# Mutating a nanobody against a SAM domain-containing protein

The target was a SAM domain-containing protein from Eumalacostraca.

Target sequence: MTMTLGVEAAQAPKTKGKLTRPKPCYLWSTADVQKWFKRHCSEYFQLYSHLLIHHDITGKALVRMTEGTLIRLGITHPEHLEAIWREILKLRLKADIQEMKEIEMSSRI

Starting nanobody, numbered sequentially rather than by an antibody scheme: EVQLVESGGGVVQPGGSLRLSCAASGFSVKDSLMSWVRQAPGKGPEWVSWIYYGDGRTFYADSVKGRFTISRDNSKNTLYLQMNSLRPEDTALYYCATDRRGRGFQFSSSQGTLVTVSS

This is the structural model for those sequences.
């Protein structure tokens, strides 16, 4: 995809309506993670975005990161670490809520 | 064995106040990242506030800063959310969550506590 194809998002049949629902973060590619980082951690994008690219961090990896993992990637300045970690925790919270709801729907107990 | 039980919701007029409680068992609230989350009808979940383990630093979503205060009582193992100057857009199901040592957030088996702000 093949971003040039865009059948899921961009190409070929002219979509009349908008698809506004974002995909779940655990399905994000490395490119999606970069967009998220730029949008939500913009102050730190120039400093650290290369670390996420270099280590091939997908959304699946991102939502499972710990503070220690971020330090090992090279994000060691205390204020920067806290700000980035907080945004990751917000992503994790949303993902965990969605998982809980899916489990609850498949269980009647 | 981790349990979280929310209470304190109800119907209030705009400008009113409510205090929510989250009684925890199976772990110590002082050692966990404790959070309040809300979900309005037909919308996705929204993080409201959390209080860090240890020193108890607090953080808030922009939509509630200055109006809501998160706190905890370690002796009662209970998390609180004081909600002042309530607005209709604060109407939601409120529930608490805990992240113990980065294991991911755990939620109660209950449905949370409903807050309705309407005249």
């Amino acid at each position: 995809m093949t971003m040039t194809l865009g059948v899921e998002a961009a190409q070929a049949p002219k979509t009349k309506g908008k698809l506004t629902r974002p995909k779940p973060c655990y399905l994000w590619s490395t490119a999606d993670v970069q967009k998220w980082f730029k949008r939500h951690c913009s102050e730190y994008f120039q400093l650290y975005s290369h670390l996420l690219i270099h280590h091939d961090i997908t959304g699946k990896a991102l939502v499972r990161m710990t503070e220690g993992t971020l330090i090992r990637l090279g994000i060691t300045h205390p204020e920067h670490l806290e700000a980035i970690w907080r945004e990751i925790l917000k992503l994790r919270l949303k993902a965990d809520i969605q998982e809980m709801k899916e489990i609850e729907m498949s269980s009647r107990i | 064995e981790v349990q979280l039980v929310e209470s304190g919701g109800g119907v209030v007029q705009p400008g009113g106040s409510l205090r929510l409680s989250c009684a925890a068992s199976g772990f110590s609230v002082k050692d966990s990242l404790m959070s309040w989350v809300r979900q309005a009808p037909g919308k996705g979940p929204e993080w409201v506030s959390w209080i860090y383990y240890g020193d108890g630093r607090t953080f808030y979503a922009d939509s509630v800063k200055g109006r809501f205060t998160i706190s905890r009582d370690n002796s009662k193992n209970t998390l609180y959310l004081q909600m002042n100057s309530l607005r209709p857009e604060d109407t939601a199901l409120y529930y608490c969550a805990t992240d113990r040592r980065g294991r991911g957030f755990q939620f109660s088996s209950s449905q949370g506590t409903l807050v309705t702000v309407s005249s």

All structures and outcomes here were computed, by predicting each complex and assessing its interface, and none was measured.

## 1. S28T

The first variant added a methyl group to the binder's S28, a CDR1 residue with no consistent target contact. The mutation was predicted to be neutral, and the starting design remained the baseline. T28 did not engage the target either, which probably explains why this conservative swap mattered so little.

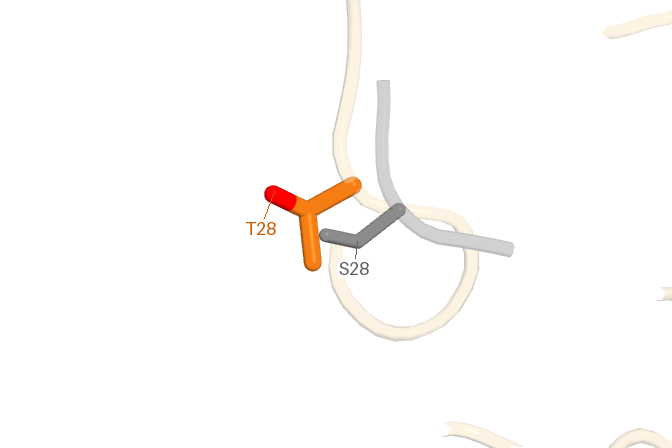
S28T, with no target residue near enough to draw; close-ups show the old side chain in gray, the new one in orange and any target residues in blue. These views use one predicted model apiece and draw its polar contacts as dashes; the text counts only contacts that most of the models share.

## 2. S28T+K30S+Y52E+R101Y

Of these binder residues, only Y52 in CDR2 reached the target, grazing its E82, R86 and L89. The variant ranked worse and was dropped. It could not be placed reliably on the target, so its contacts were unknown. A glutamate may be unwelcome near the target's acidic E82 and hydrophobic L89, but the mutations were not separated.

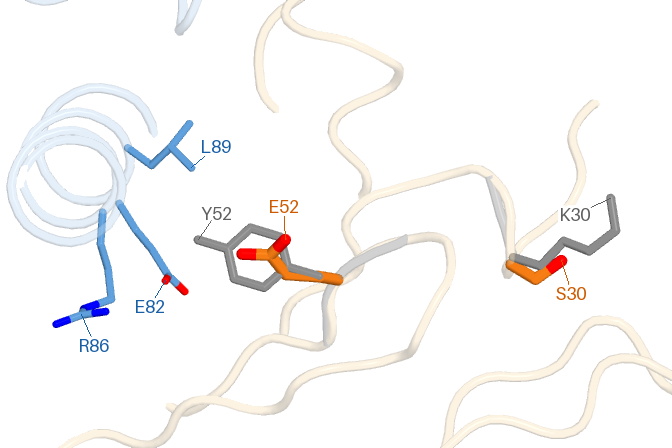
Y52E and K30S, overlaid on the baseline pose, with target E82, R86 and L89.

## 3. D99L

D99, in the binder's CDR3, formed a salt bridge with target R92. Replacing it with leucine gave a poorer predicted binder with no dependable pose, so aspartate stayed. Leucine is similarly branched but has no charge and no side-chain hydrogen bonds. The cost may have come from losing the bridge or from disturbing the loop's own polar interactions.

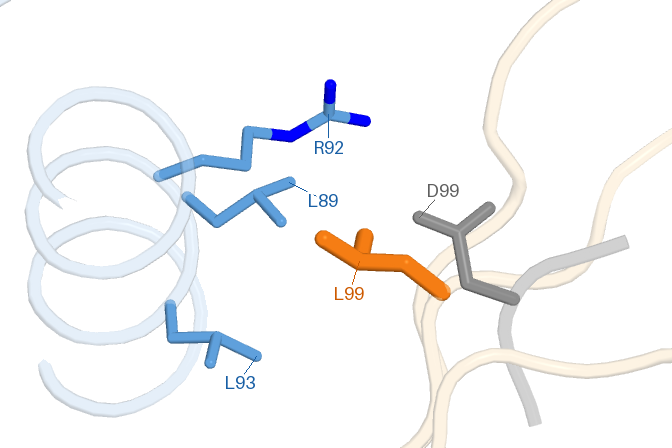
D99L with target L89, R92 and L93.

## 4. K30S+D31S+Y52W+Q106G

The binder's K30 and D31 in CDR1, like Q106 further along the chain, made no persistent target contact, while Y52 only brushed target E82, R86 and L89. This combination came out ahead in the prediction and became the baseline.

W52 now rested against target L89, whereas S30, S31 and G106 had no regular partners. Elsewhere, binder Y95 gained contact with target I97 and a hydrogen bond to target K101, and binder R57 came near the like-charged target R86. The binder also lost the packing of L33 against target L89 and of F105 against target D96, along with the salt bridge from D99 to target R92, so that bridge was evidently dispensable here. Tryptophan's larger ring plausibly covered the leucine better, although the gain belongs to the four mutations together.

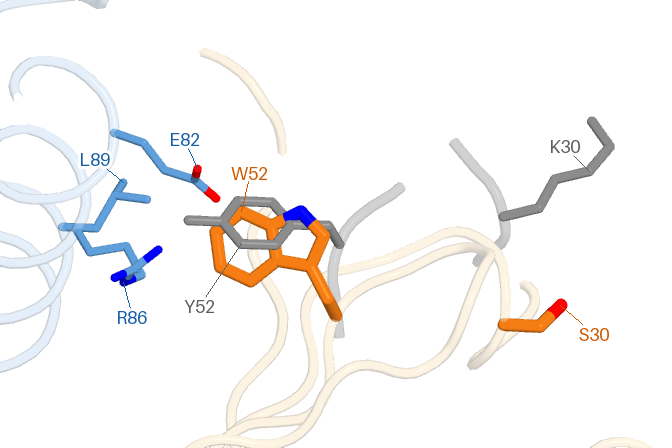
Y52W and K30S with target E82, R86 and L89.

## 5. R57L

R57, in the binder's CDR2, formed a salt bridge with target E82 while lying close to the positive target R86. Leucine here was predicted to be strongly deleterious and was not kept. No clear binding mode emerged. The pairing with E82 was probably worth more than any relief from repulsion by R86.

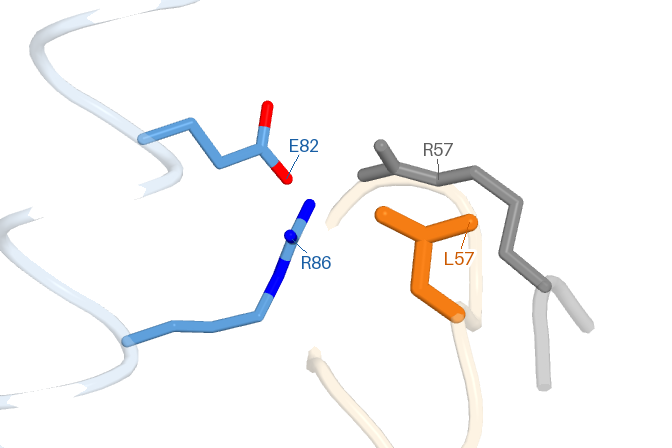
R57L with target E82 and R86.

## 6. R57Y

The same binder arginine, paired with target E82, was next changed to tyrosine. This variant ranked far worse than the baseline, and its position on the target was uncertain. Tyrosine offers bulk and a hydrogen-bonding hydroxyl, but these apparently could not stand in for a flexible, positively charged side chain. R57 stayed.

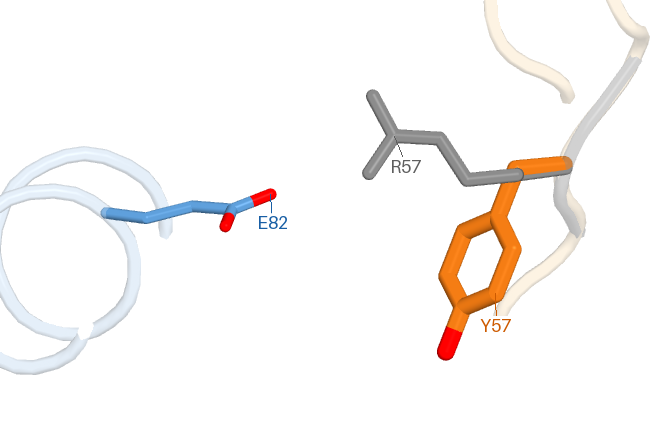
R57Y, overlaid on the baseline pose, with target E82.

## 7. F59P

The ring of F59, in the binder's CDR2, lay against target R86. The proline variant came out far behind in the prediction, without a trustworthy pose, and was discarded. Aromatic rings make good partners for arginine, and proline also restricts the backbone and removes its amide hydrogen. Either lost packing or a distorted strand could account for the result.

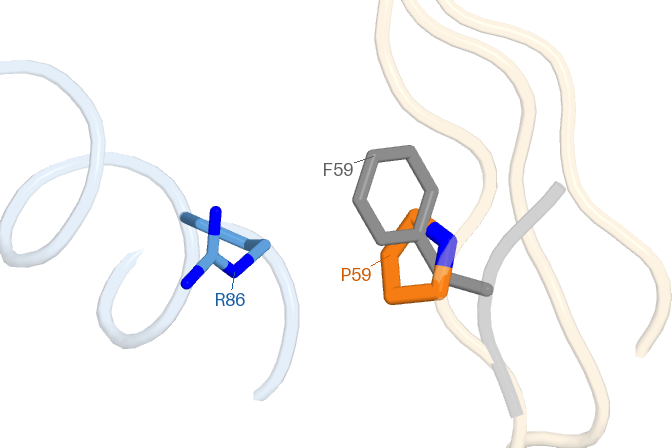
F59P with target R86.

## 8. R101G

The binder's R101, two positions past D99, had no stable contact with the target. Removing its side chain produced a better predicted binder, and R101G joined the baseline. G101 made no lasting contact either, so the contacts at this position do not explain the gain. Extra backbone freedom or reduced positive charge may have helped.

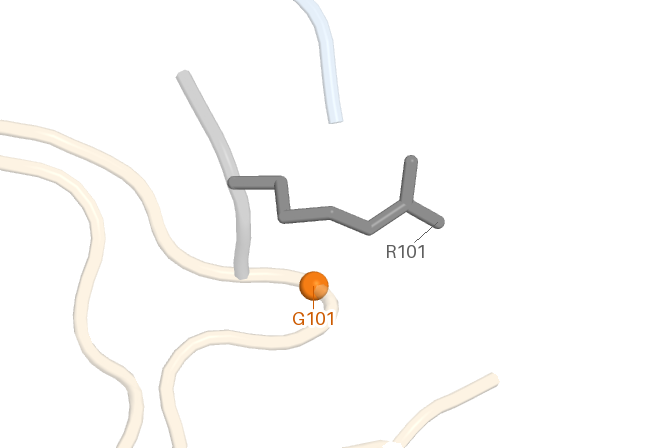
R101G, with the previous binder overlaid on the new pose and no target residue near enough to draw.

## 9. S35E+Y53R+F59Y+D99W

In the baseline, binder S35 in CDR1 lightly touched target L93, and binder F59 leaned on target R86. The binder's Y53 in CDR2 and D99 had no regular target partner. The variant ranked much worse and was set aside, with no interface reliable enough to read. A charge beside the hydrophobic L93 or a bulky tryptophan at position 99 could have been responsible, but neither was tested alone.

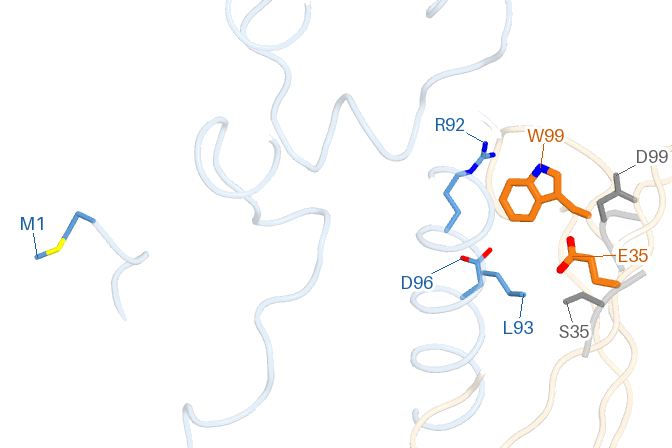
D99W and S35E with target M1, R92, L93 and D96.

## 10. S35M+W50L+W52H+R57Y

This variant changed the binder's S35, at the edge of target L93, and much of the CDR2 binding surface. W50 lay against target R86, L89, K90 and L93, W52 by now covered target W85, R86 and L89, and R57 paired with target E82. It was a much poorer predicted binder, and the baseline stood. Its placement was unresolved, but shrinking both tryptophans while removing the salt bridge probably gave up too much of the interface.

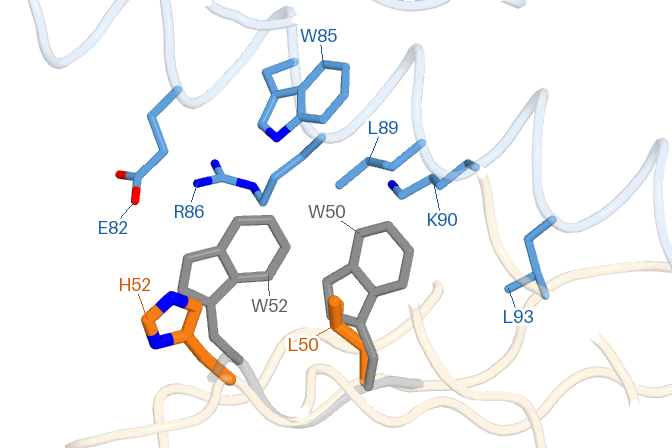
W50L and W52H, overlaid on the baseline pose, with target E82, W85, R86, L89, K90 and L93.

## 11. L33Y

L33, in the binder's CDR1, made only marginal contact with target L89. Tyrosine was predicted to be highly deleterious, so leucine was retained. No convincing pose was found, and the slight original contact hardly explains so large an effect. One possibility is that the larger ring crowded nearby binder residues such as W52.

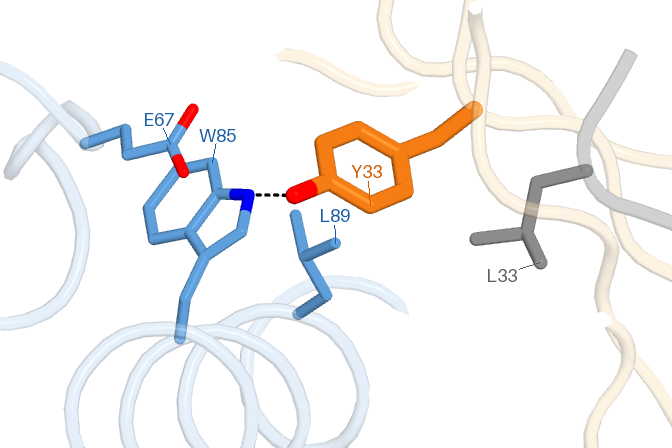
L33Y with target E67, W85 and L89.

## 12. R57Y

R57Y was tried again, now on the baseline carrying R101G, where binder R57 still bridged to target E82 near target R86. It came out far behind in the prediction and was again rejected. The complex remained ill-defined, suggesting that the glycine had not reduced the need for the charge pair.

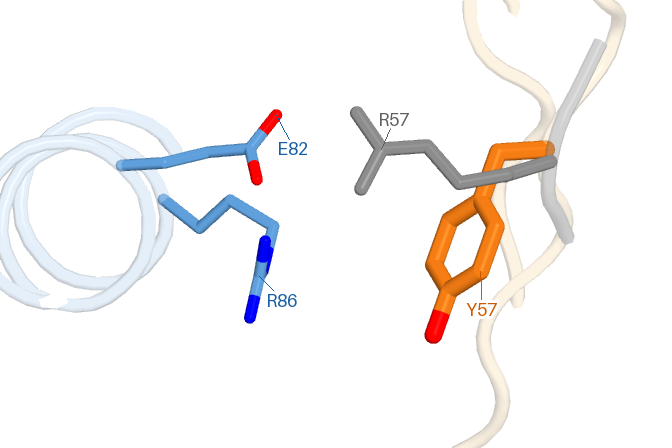
R57Y, superimposed on the baseline pose, with target E82 and R86.

## 13. S35M+Y53E+R57G+F59K

On the binder, S35 skimmed target L93, Y53 had no consistent contact, R57 paired with target E82 and F59 sat against target R86. The combination ranked far worse, could not be positioned with confidence and was not carried forward. Besides removing the bridging arginine, it swapped an aromatic partner of R86 for a positive charge. Both changes are plausible causes, though their shares are unknown.

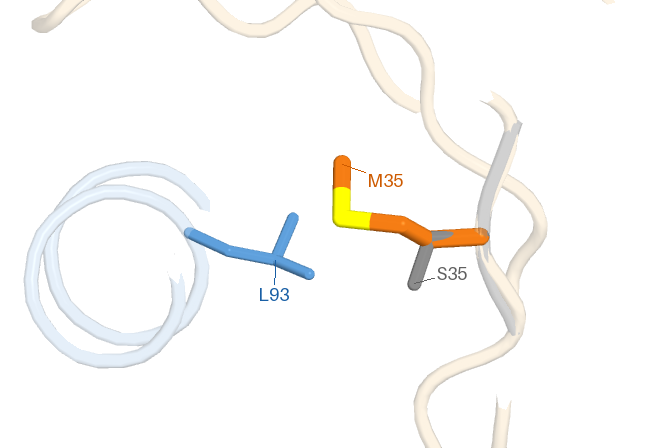
S35M, overlaid on the baseline pose, with target L93.

## 14. W50S+W52Q+R57H+D99Q

The binder's W50 and W52 together covered target W85, R86, L89, K90 and L93. R57 held the salt bridge to target E82, while D99 had no steady partner. This variant was a far poorer predicted binder and was dropped. There was no credible pose to inspect, but smaller polar side chains would likely cover the target's leucines poorly, and histidine is shorter than arginine and mostly uncharged.

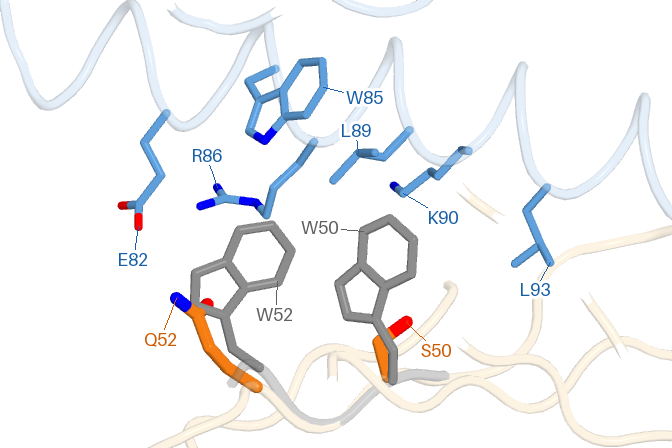
W52Q and W50S, overlaid on the baseline pose, with target E82, W85, R86, L89, K90 and L93.

## 15. W50D

Here the binder's W50, which contacted target R86, L89, K90 and L93, was mutated alone. Aspartate ranked much worse, leaving the baseline unchanged, and gave no well-defined complex. An acid might seem suited to R86 and K90, but their long aliphatic stems, together with the leucines, offer a largely nonpolar surface. That surface probably favors a broad ring over a short charged group.

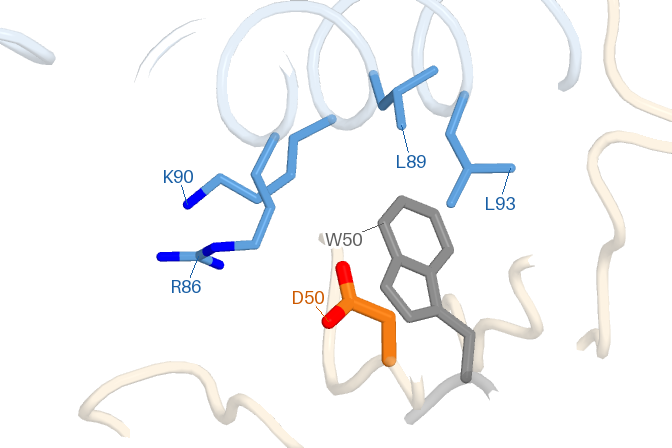
W50D with target R86, L89, K90 and L93.

## 16. W52V

Valine replaced the binder's W52, which spanned target W85, R86 and L89. The mutation was predicted to be severely deleterious, and tryptophan was kept. The variant's contacts could not be assigned reliably. Hydrophobicity alone was apparently insufficient, presumably because valine lacks the reach and flat face of the indole ring.

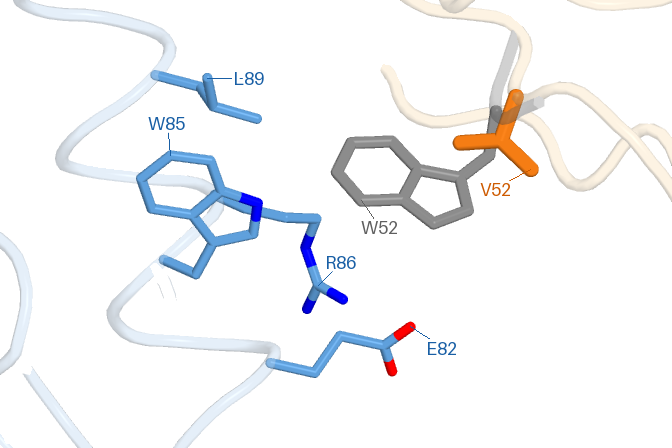
W52V, overlaid on the baseline pose, with target E82, W85, R86 and L89.

## 17. G54D

G54 sat in the binder's CDR2 loop without any sustained target contact. The aspartate variant ranked better and became the baseline. D54 had no steady target partner either, so direct contacts leave this result unexplained. It may have stabilized the turn between binder W52 and R57, or improved the charge balance near the target's basic residues.

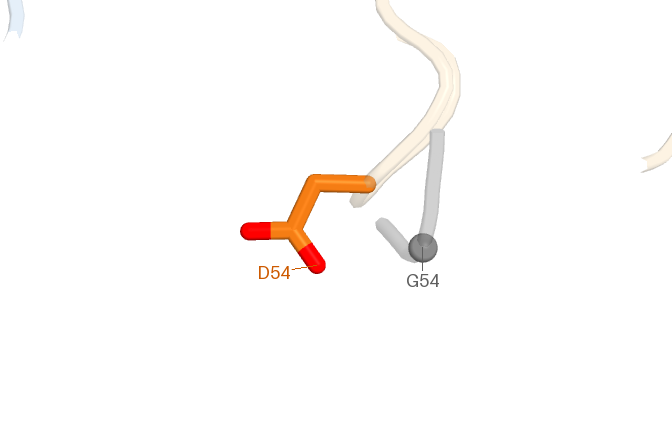
G54D, with no target residue close enough to be drawn.

## The final design and what the predictions favor

The best design was variant 17, carrying K30S+D31S+Y52W+G54D+R101G+Q106G. It was a far better predicted binder than the starting nanobody, although confidence in its modelled interface was only moderate.

Final sequence: EVQLVESGGGVVQPGGSLRLSCAASGFSVSSSLMSWVRQAPGKGPEWVSWIWYDDGRTFYADSVKGRFTISRDNSKNTLYLQMNSLRPEDTALYYCATDRGGRGFGFSSSQGTLVTVSS

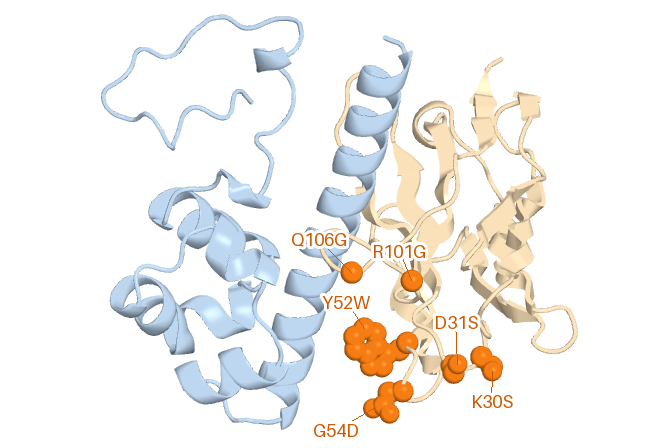
The whole final complex, with the target in pale blue, the binder in pale orange and the side chains that differ from the start as orange spheres.

The predictions favored a binder that covered the target's helical stretch from E82 to K101 with aromatic and hydrophobic side chains. In CDR2, this meant tryptophans at 50 and 52 around target L89, phenylalanine at 59 against target R86, and arginine at 57 paired with target E82. Single mutations supported each choice, though only proline was tested alone at 59.

The rest of the modelled interface was largely untested. The binder's framework residues V37, Q39, P45, W47 and Y95 together covered target K90, L93, K94, I97, Q98, M100 and K101. Binder F105 lay against target Y26, V63, R64, R92, A95 and D96, and binder F107 against target L89, R92, L93 and D96. Backbone hydrogen bonds tied F105, G106 and F107 to target D96.

The predictions argued against shrinking either CDR2 tryptophan or replacing R57, and against tyrosine at binder position 33, proline at 59 and leucine at 99. They favored keeping the aromatic surface and the salt bridge to target E82 intact while adjusting binder positions outside direct contact, as with glycine at 101 and aspartate at 54.